Designing a nanobody against a Vibrio tRNA methyltransferase

A glutamate stands out at this site on the Vibrio tRNA (adenine-N(6)-)-methyltransferase, a negative charge at the end of a hydrophobic run of leucine, proline and valine.

The target sequence is: MQHQALIERIPQLLEPDGVASFILPKAEGEDFIVLAKQAGLFVGRYCQVQPTTEKPVHRLLFELHLSPCLPVETRLVIREQQGYSEAFCQLTRDFYLKMS

The starting nanobody is: QVQLVESGGGLVQAGGSLRLSCAASERPLSGYAMGWFRQAPGKEREFVAAISSSGGIIDYADSVKGRFTISRDNNKNTISLQMNSLKPEDTAVYYCAAKDIRRAGDGSPFPDHWGQGTQVTVSS

Co-folded model of the target and the binder:
Amino acid sequence: MQHQALIERIPQLLEPDGVASFILPKAEGEDFIVLAKQAGLFVGRYCQVQPTTEKPVHRLLFELHLSPCLPVETRLVIREQQGYSEAFCQLTRDFYLKMS
Amino acid sequence: QVQLVESGGGLVQAGGSLRLSCAASERPLSGYAMGWFRQAPGKEREFVAAISSSGGIIDYADSVKGRFTISRDNNKNTISLQMNSLKPEDTAVYYCAAKDIRRAGDGSPFPDHWGQGTQVTVSS
Repeated sequence: MQHQALIERIPQLLEPDGVASFILPKAEGEDFIVLAKQAGLFVGRYCQVQPTTEKPVHRLLFELHLSPCLPVETRLVIREQQGYSEAFCQLTRDFYLKMS
Repeated sequence: QVQLVESGGGLVQAGGSLRLSCAASERPLSGYAMGWFRQAPGKEREFVAAISSSGGIIDYADSVKGRFTISRDNNKNTISLQMNSLKPEDTAVYYCAAKDIRRAGDGSPFPDHWGQGTQVTVSS
């Protein structure tokens, strides 16, 4: 499914207070967000993901809403010098086994 | 708790400009997503503009795009709303709003702190 076609269907698929969540490569995520805004959707939580502190952002995690909201921007580093970052371990703890 | 105080409202003729300012105290704004909302008498509060903590994400309501510009100045701990080409329909009380980005536990991107509001009146 083309991103544009999916974006046009999001308002039909969400309840008024519903949230659509996405994870995409950085460039594709940026393009997706531009199209979503043109379609009247709002960015809520928005997380830029780096593999390590020395590498650039390569993935975006973000939420789209039907109702206006404030764009809450965060950054996540997956690995630090001694292994997985504390932030990444915290994010994944609810869904995965221990990430030490 | 962050405290927000708006200023810069007033009376202006249609086609004119105003610049609203929102000063924050008790906490640095660098930890907050910020926005402007407005409410005309007898109407629901409506979104005007929003800006992320880094300034990298900015959104506007369709009714103000191209006329209003939101900005932030972390050194002065303020956000601003430059309002150009004002119309009578822009008459409202304007509220500064904030969401603490570290409060990710509730997952909500909706404001949890509000200013007292500043009146903007646009005459024809």

Every structure and effect on binding here is a computed estimate, presumably reasonable but never measured. Numbering is sequential along each chain and follows no antibody scheme.

At the start, the binder's A33, A50 and CDR3 cover the target's L70, P71 and V72. In CDR2, S52 and S54 hydrogen-bond to the glutamate, target E73, while D59 pairs with target K37. Each candidate is built on and compared with the template, the best design so far, which changes only when a candidate improves on it.

The D59E/A97L substitutions are predicted to reduce affinity. The longer acid at 59 gives up the salt bridge to target K37, instead lying against K37 and F42 and hydrogen-bonding to the V43 backbone. Position 97 in CDR3 only grazes target L70 either way. The lost ion pair is a plausible cost, though the substitutions are not tested apart.

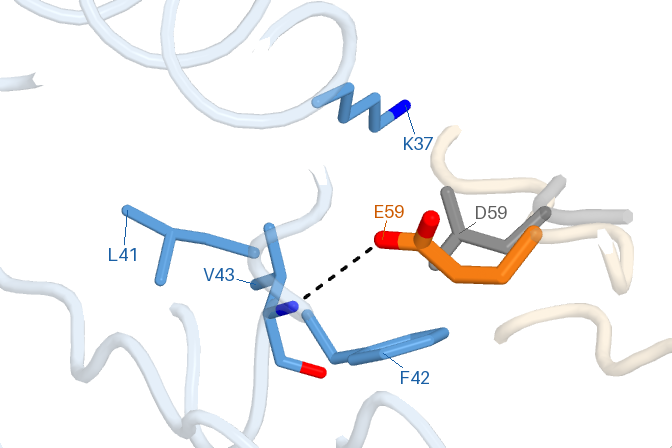
D59E near target K37, F42 and V43, with the old side chain gray, the new one orange and target residues blue. Here and below, any dashes link polar atoms that lie close in one sampled model; the discussion ignores those that don't recur across predictions.

The K99R variant looks like neither a better nor a worse binder in the model. This CDR3 side chain moves from target V72 to L70, apparently trading one hydrophobic contact for an equivalent one.

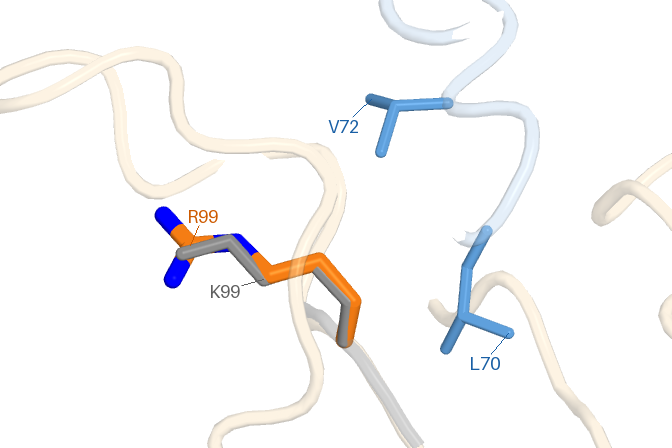
K99R with target L70 and V72.

Judged against the template, G56R/I57F confers improved predicted binding and is carried forward. Where glycine has no stable contact, R56 in CDR2 lies against target Y46 and forms a salt bridge with E73. F57 keeps the isoleucine's contacts with target Y46 and P71 and adds I33 and E73, while binder S53 and the S54 backbone gain hydrogen bonds to E73. A complementary charge and a broad ring both suit this surface, and either could account for the gain.

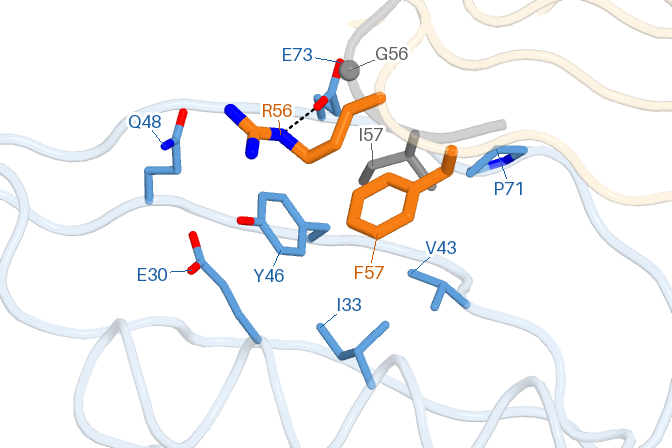
G56R and I57F among target I33, Y46, P71 and E73.

The F57L/I101T substitutions are neutral for computed affinity. Leucine holds target Y46 and P71 but releases I33 and E73, and binder D59 leaves target F42. T101 in CDR3 meets target V72 as isoleucine does. Either the lost contacts matter little or the smaller residue at 101 compensates.

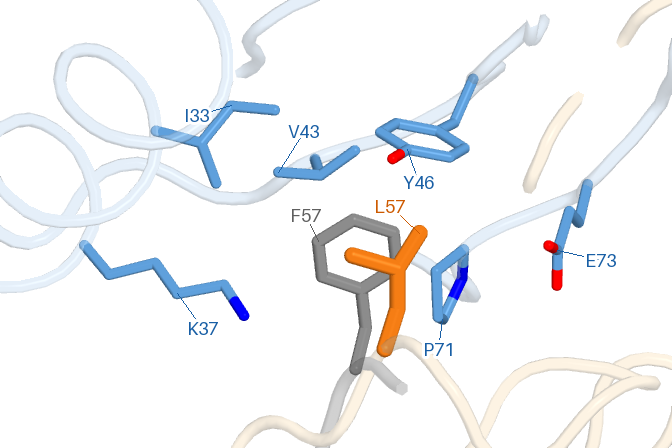
F57L with target I33, Y46, P71 and E73.

The S54D/I58L variant is modelled as a far worse binder. Serine 54 hydrogen-bonds to target E73, whereas aspartate loses that bonding and sets one negative charge beside another. Binder R56 also leaves target Y46 and approaches the like-charged R75. Position 58 keeps its backbone hydrogen bond to target K37, so repulsion at 54 is the likelier cause.

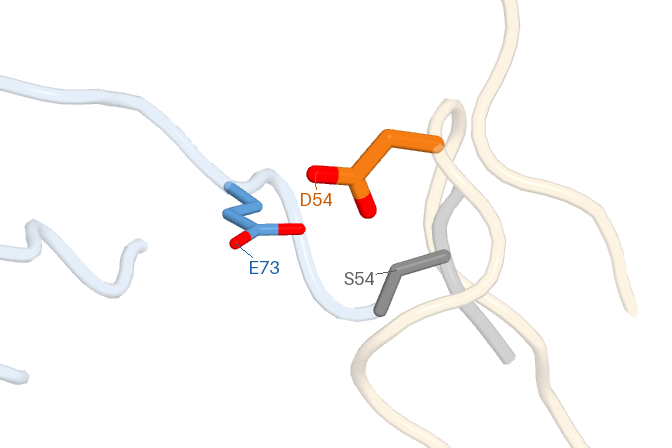
S54D beside target E73.

Relative to the template, I58Q confers no change in predicted binding. This CDR2 residue bonds to target K37 through its backbone, which glutamine presumably supplies as well as isoleucine.

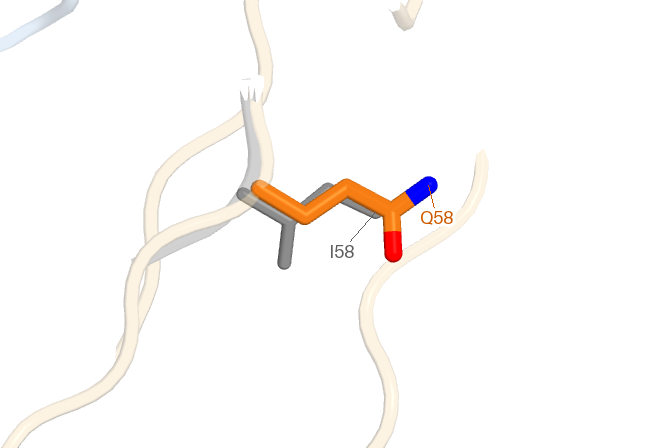
I58Q, with no target residue near enough to draw.

The I101A substitution enhances predicted affinity and joins the template. Isoleucine rests on target V72, while alanine only skims V72, E73 and T74, and binder S53 loses a hydrogen bond to E73. These contacts do not explain the gain, though less bulk may let CDR3 settle more easily.

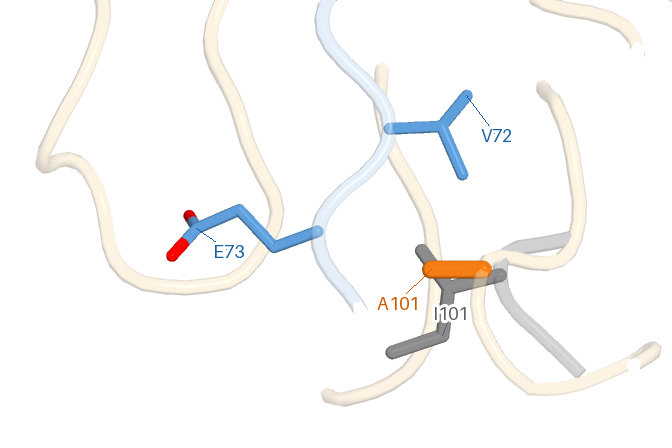
I101A beside target V72 and E73.

The R56K/F110Y variant is expected to bind about as well as the template. Lysine stays on target Y46 but moves its salt bridge from E73 to E30, and the binder's S53 backbone picks up target E73. In CDR3, either ring at 110 meets target C69. A positive charge at 56 seems able to use either nearby glutamate.

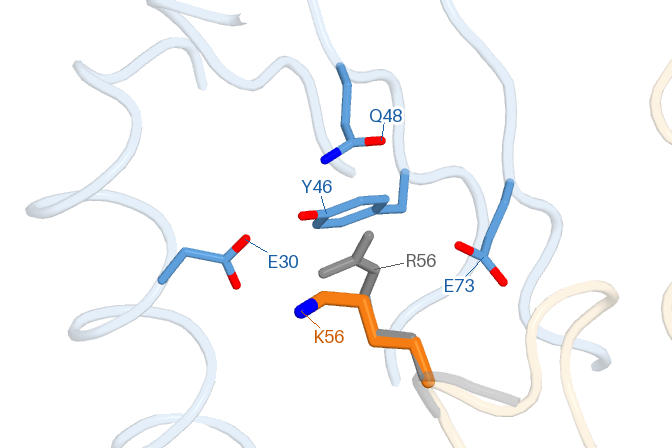
R56K with target E30, Y46 and E73.

Compared with the template, K99R/P111R confers improved binding in the model, and both substitutions are kept. R99 spans target L70 and V72, where lysine reaches only V72, while R111 gives up the proline's contact with L70. Binder A33 gains target P71, F110 gains target R45, and the S53 backbone bonds to target E73. Meanwhile binder F57 leaves target I33, and P109 leaves target G44 and C69. Since K99R alone is neutral on the starting design, the gain may depend on replacing the proline or on the intervening substitutions.

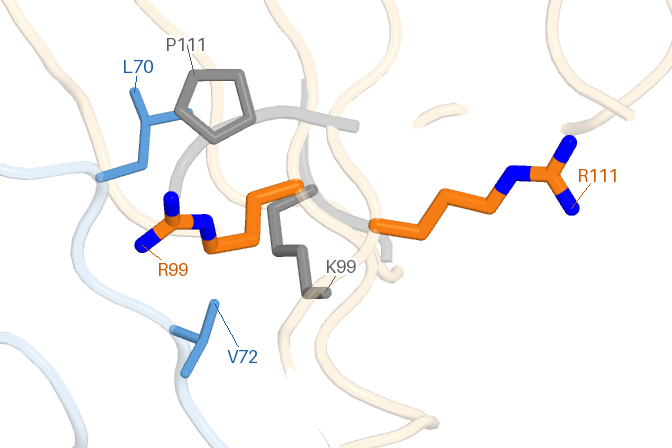
K99R and P111R with target L70 and V72.

The G35F substitution is predicted to reduce affinity sharply. This CDR1 glycine lies just within reach of target L70, and with phenylalanine the binder cannot be placed reliably. There is probably no room for a ring.

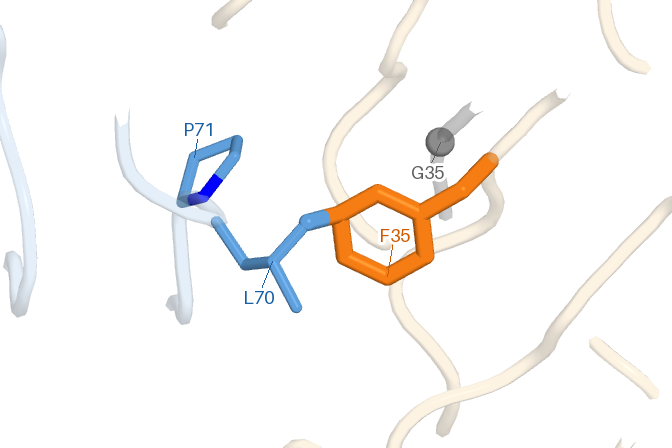
G35F near target L70 and P71.

The I51Y/F110L variant looks like a much worse binder in the prediction. L110 retains the contacts with target R45 and V72, but Y51 in CDR2 loses a light touch on target P71. The binder shifts, drawing A33 off target L70, P71 and V72, while framework F37 meets target P68 and C69 and framework F47 meets target F42. Bulk at 51 may drive the shift, although F110L cannot be cleared.

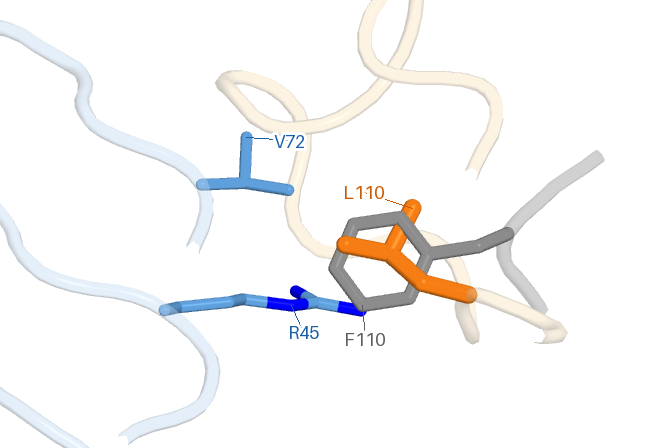
F110L with target R45 and V72.

Set against the template, A33F confers greatly diminished predicted binding. The CDR1 alanine fits against target L70, P71 and V72, and phenylalanine yields no convincing complex. Hydrophobic as the patch is, a space that suits a methyl group probably cannot take a ring.

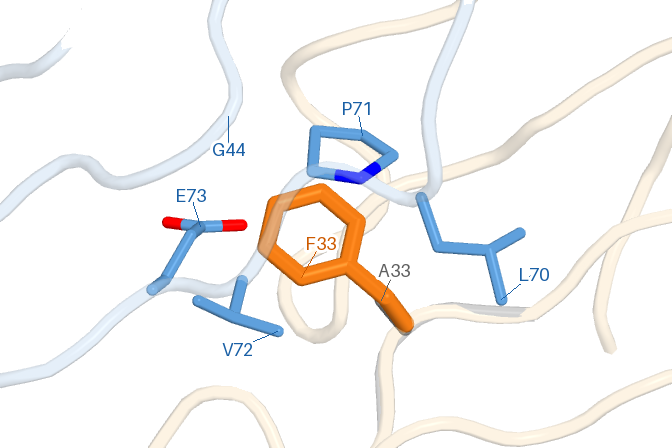
A33F laid onto the earlier design's pose, with target L70, P71 and V72.

The D106N substitution is neutral with respect to modelled affinity. The CDR3 aspartate has no lasting contact, and asparagine merely brushes target Q90, R93 and D94, which suggests a peripheral position. Binder F57 loses contact with target E73 at no evident cost.

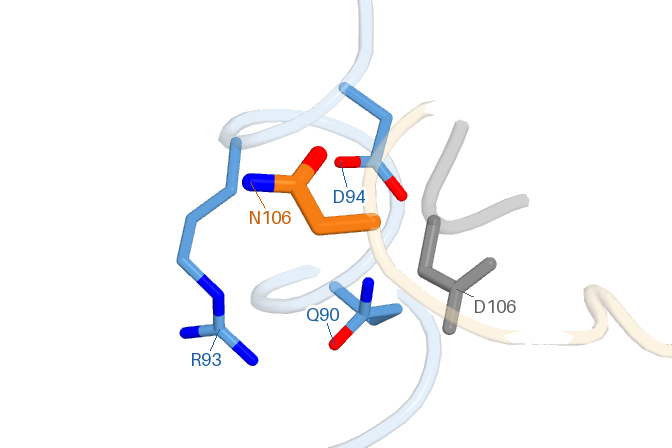
D106N near target Q90, R93 and D94, with the old binder laid onto the new pose.

The R56S/R99G variant is predicted to be a far poorer binder. It removes the arginine that engages target Y46 and E73 along with the one covering L70 and V72, and no dependable binding arrangement remains. How the loss divides between them is unknown.

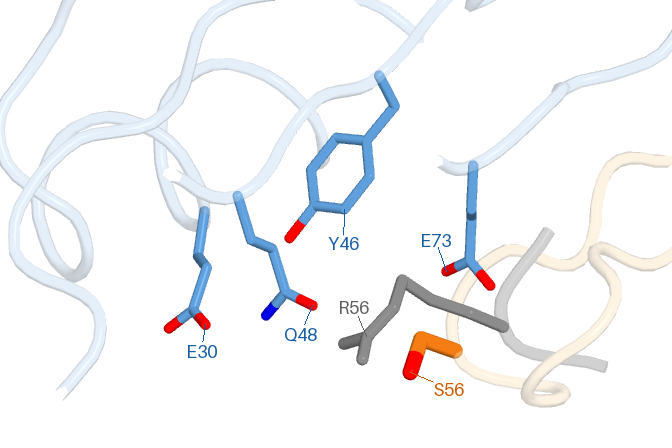
R56S with target E30, Y46 and E73.

Judged against the template, S52D/F57R confers much weaker computed binding. The binder's position becomes uncertain, so only the old contacts offer an explanation. Aspartate puts an acid where serine hydrogen-bonds to target E73, and arginine puts a charge where the ring covers target V43, Y46 and P71. Either might be enough.

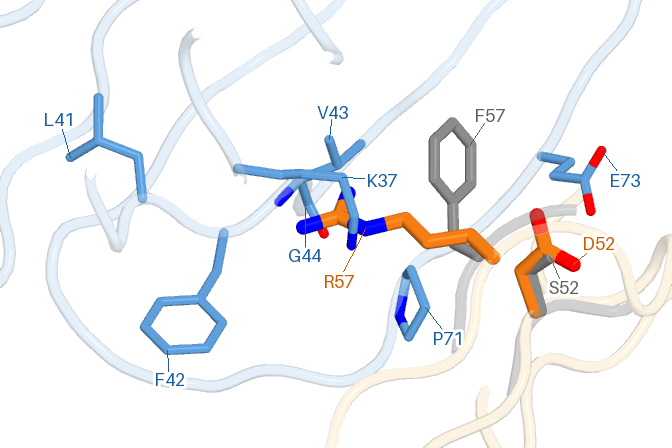
S52D and F57R laid onto the earlier design's pose, near target K37, V43, P71 and E73.

The G35V/G105E substitutions greatly reduce expected affinity. In the template, G35 sits close to target L70 and G105 in CDR3 grazes target R45, but the variant has no trustworthy placement. Crowding at 35 would agree with G35F, though losing a flexible loop glycine could also hurt.

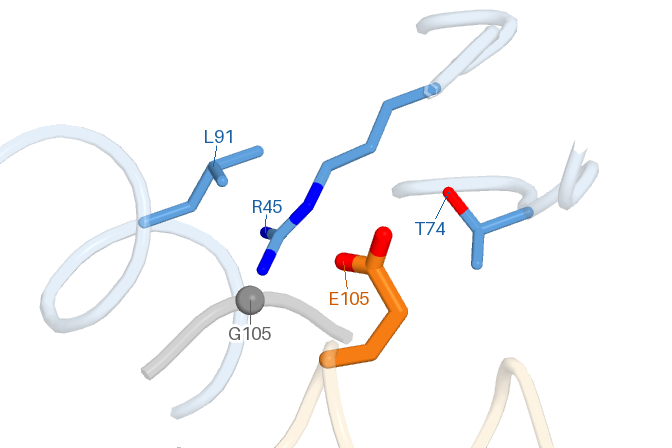
G105E laid onto the earlier design's pose, with target R45, T74 and L91.

The A101S/A104G variant looks no better or worse in predicted binding. A101, which by now rests on target V72, becomes a serine that skims V72, E73 and T74, and glycine at 104 drops a faint contact with target R45. Small residues appear interchangeable at these CDR3 positions.

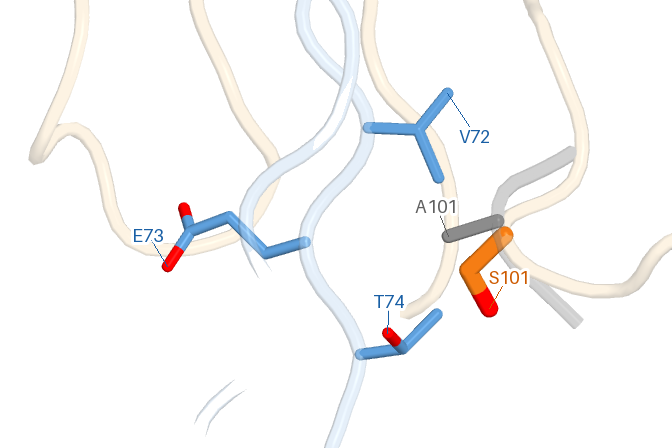
A101S with target V72, E73 and T74.

Next to the template, F57Y/R99K confers markedly diminished binding in the model. Tyrosine keeps target Y46 and P71 but exchanges V43 and E73 for I33 and K37. Binder R56 loses target Y46, and S53 bonds to target E73 through its side chain instead of its backbone. K99 still covers target L70 and V72, so the added hydroxyl may be displacing CDR2, but a cost from losing the arginine remains possible.

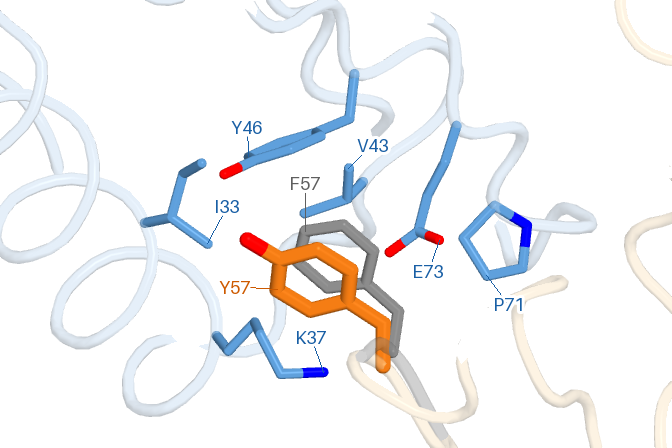
F57Y among target I33, K37, V43, Y46, P71 and E73.

The I51L/S53K substitutions leave predicted affinity about the same. Leucine, like isoleucine, hardly reaches target P71. K53 lies along target E73 and bonds to its backbone, apparently an even exchange for the serine's backbone hydrogen bond.

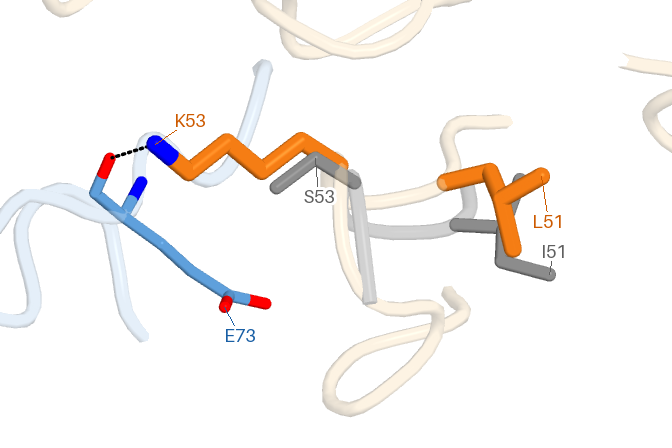
I51L and S53K with target E73.

The best design overall carries G56R/I57F/K99R/I101A/P111R. It is predicted to bind far better than the starting nanobody, with a confidently modelled interface.

Its sequence is: QVQLVESGGGLVQAGGSLRLSCAASERPLSGYAMGWFRQAPGKEREFVAAISSSGRFIDYADSVKGRFTISRDNNKNTISLQMNSLKPEDTAVYYCAARDARRAGDGSPFRDHWGQGTQVTVSS

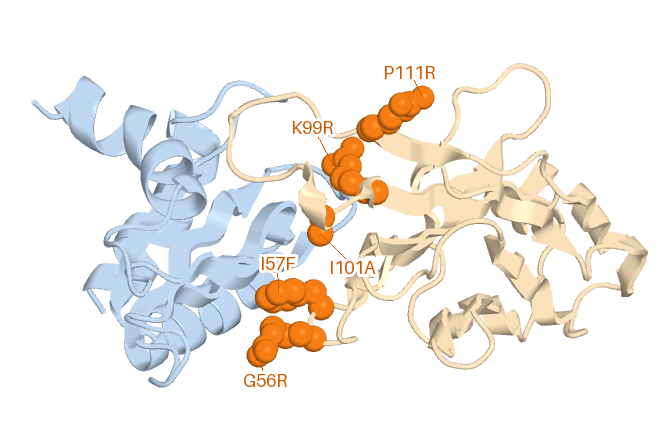
The final complex, with the target pale blue, the binder pale orange and side chains that differ from the start as orange spheres.

The predictions favor a binder that surrounds target E73 with hydrogen-bond donors and a positive charge, here serines at 52 and 54 and arginine at 56, where lysine also seems acceptable. They favor a nonpolar side chain at 57 over target Y46 and P71, with phenylalanine in the best design, and aspartate at 59 facing target K37. Over target L70 and V72, they favor a close fit from A33 and G35, a small residue at 101, and arginine at 99 in company with R111. Binder F110 and framework F37 and F47 complete the contact surface, while 53, 58, 104 and 106 tolerate some change.

The clearest thing to avoid is bulk at 33 or 35. Acids at 52 or 54, arginine or tyrosine at 57, tyrosine at 51, and the joint removal of the long basic side chains at 56 and 99 also look unfavorable, though that evidence comes only from paired substitutions.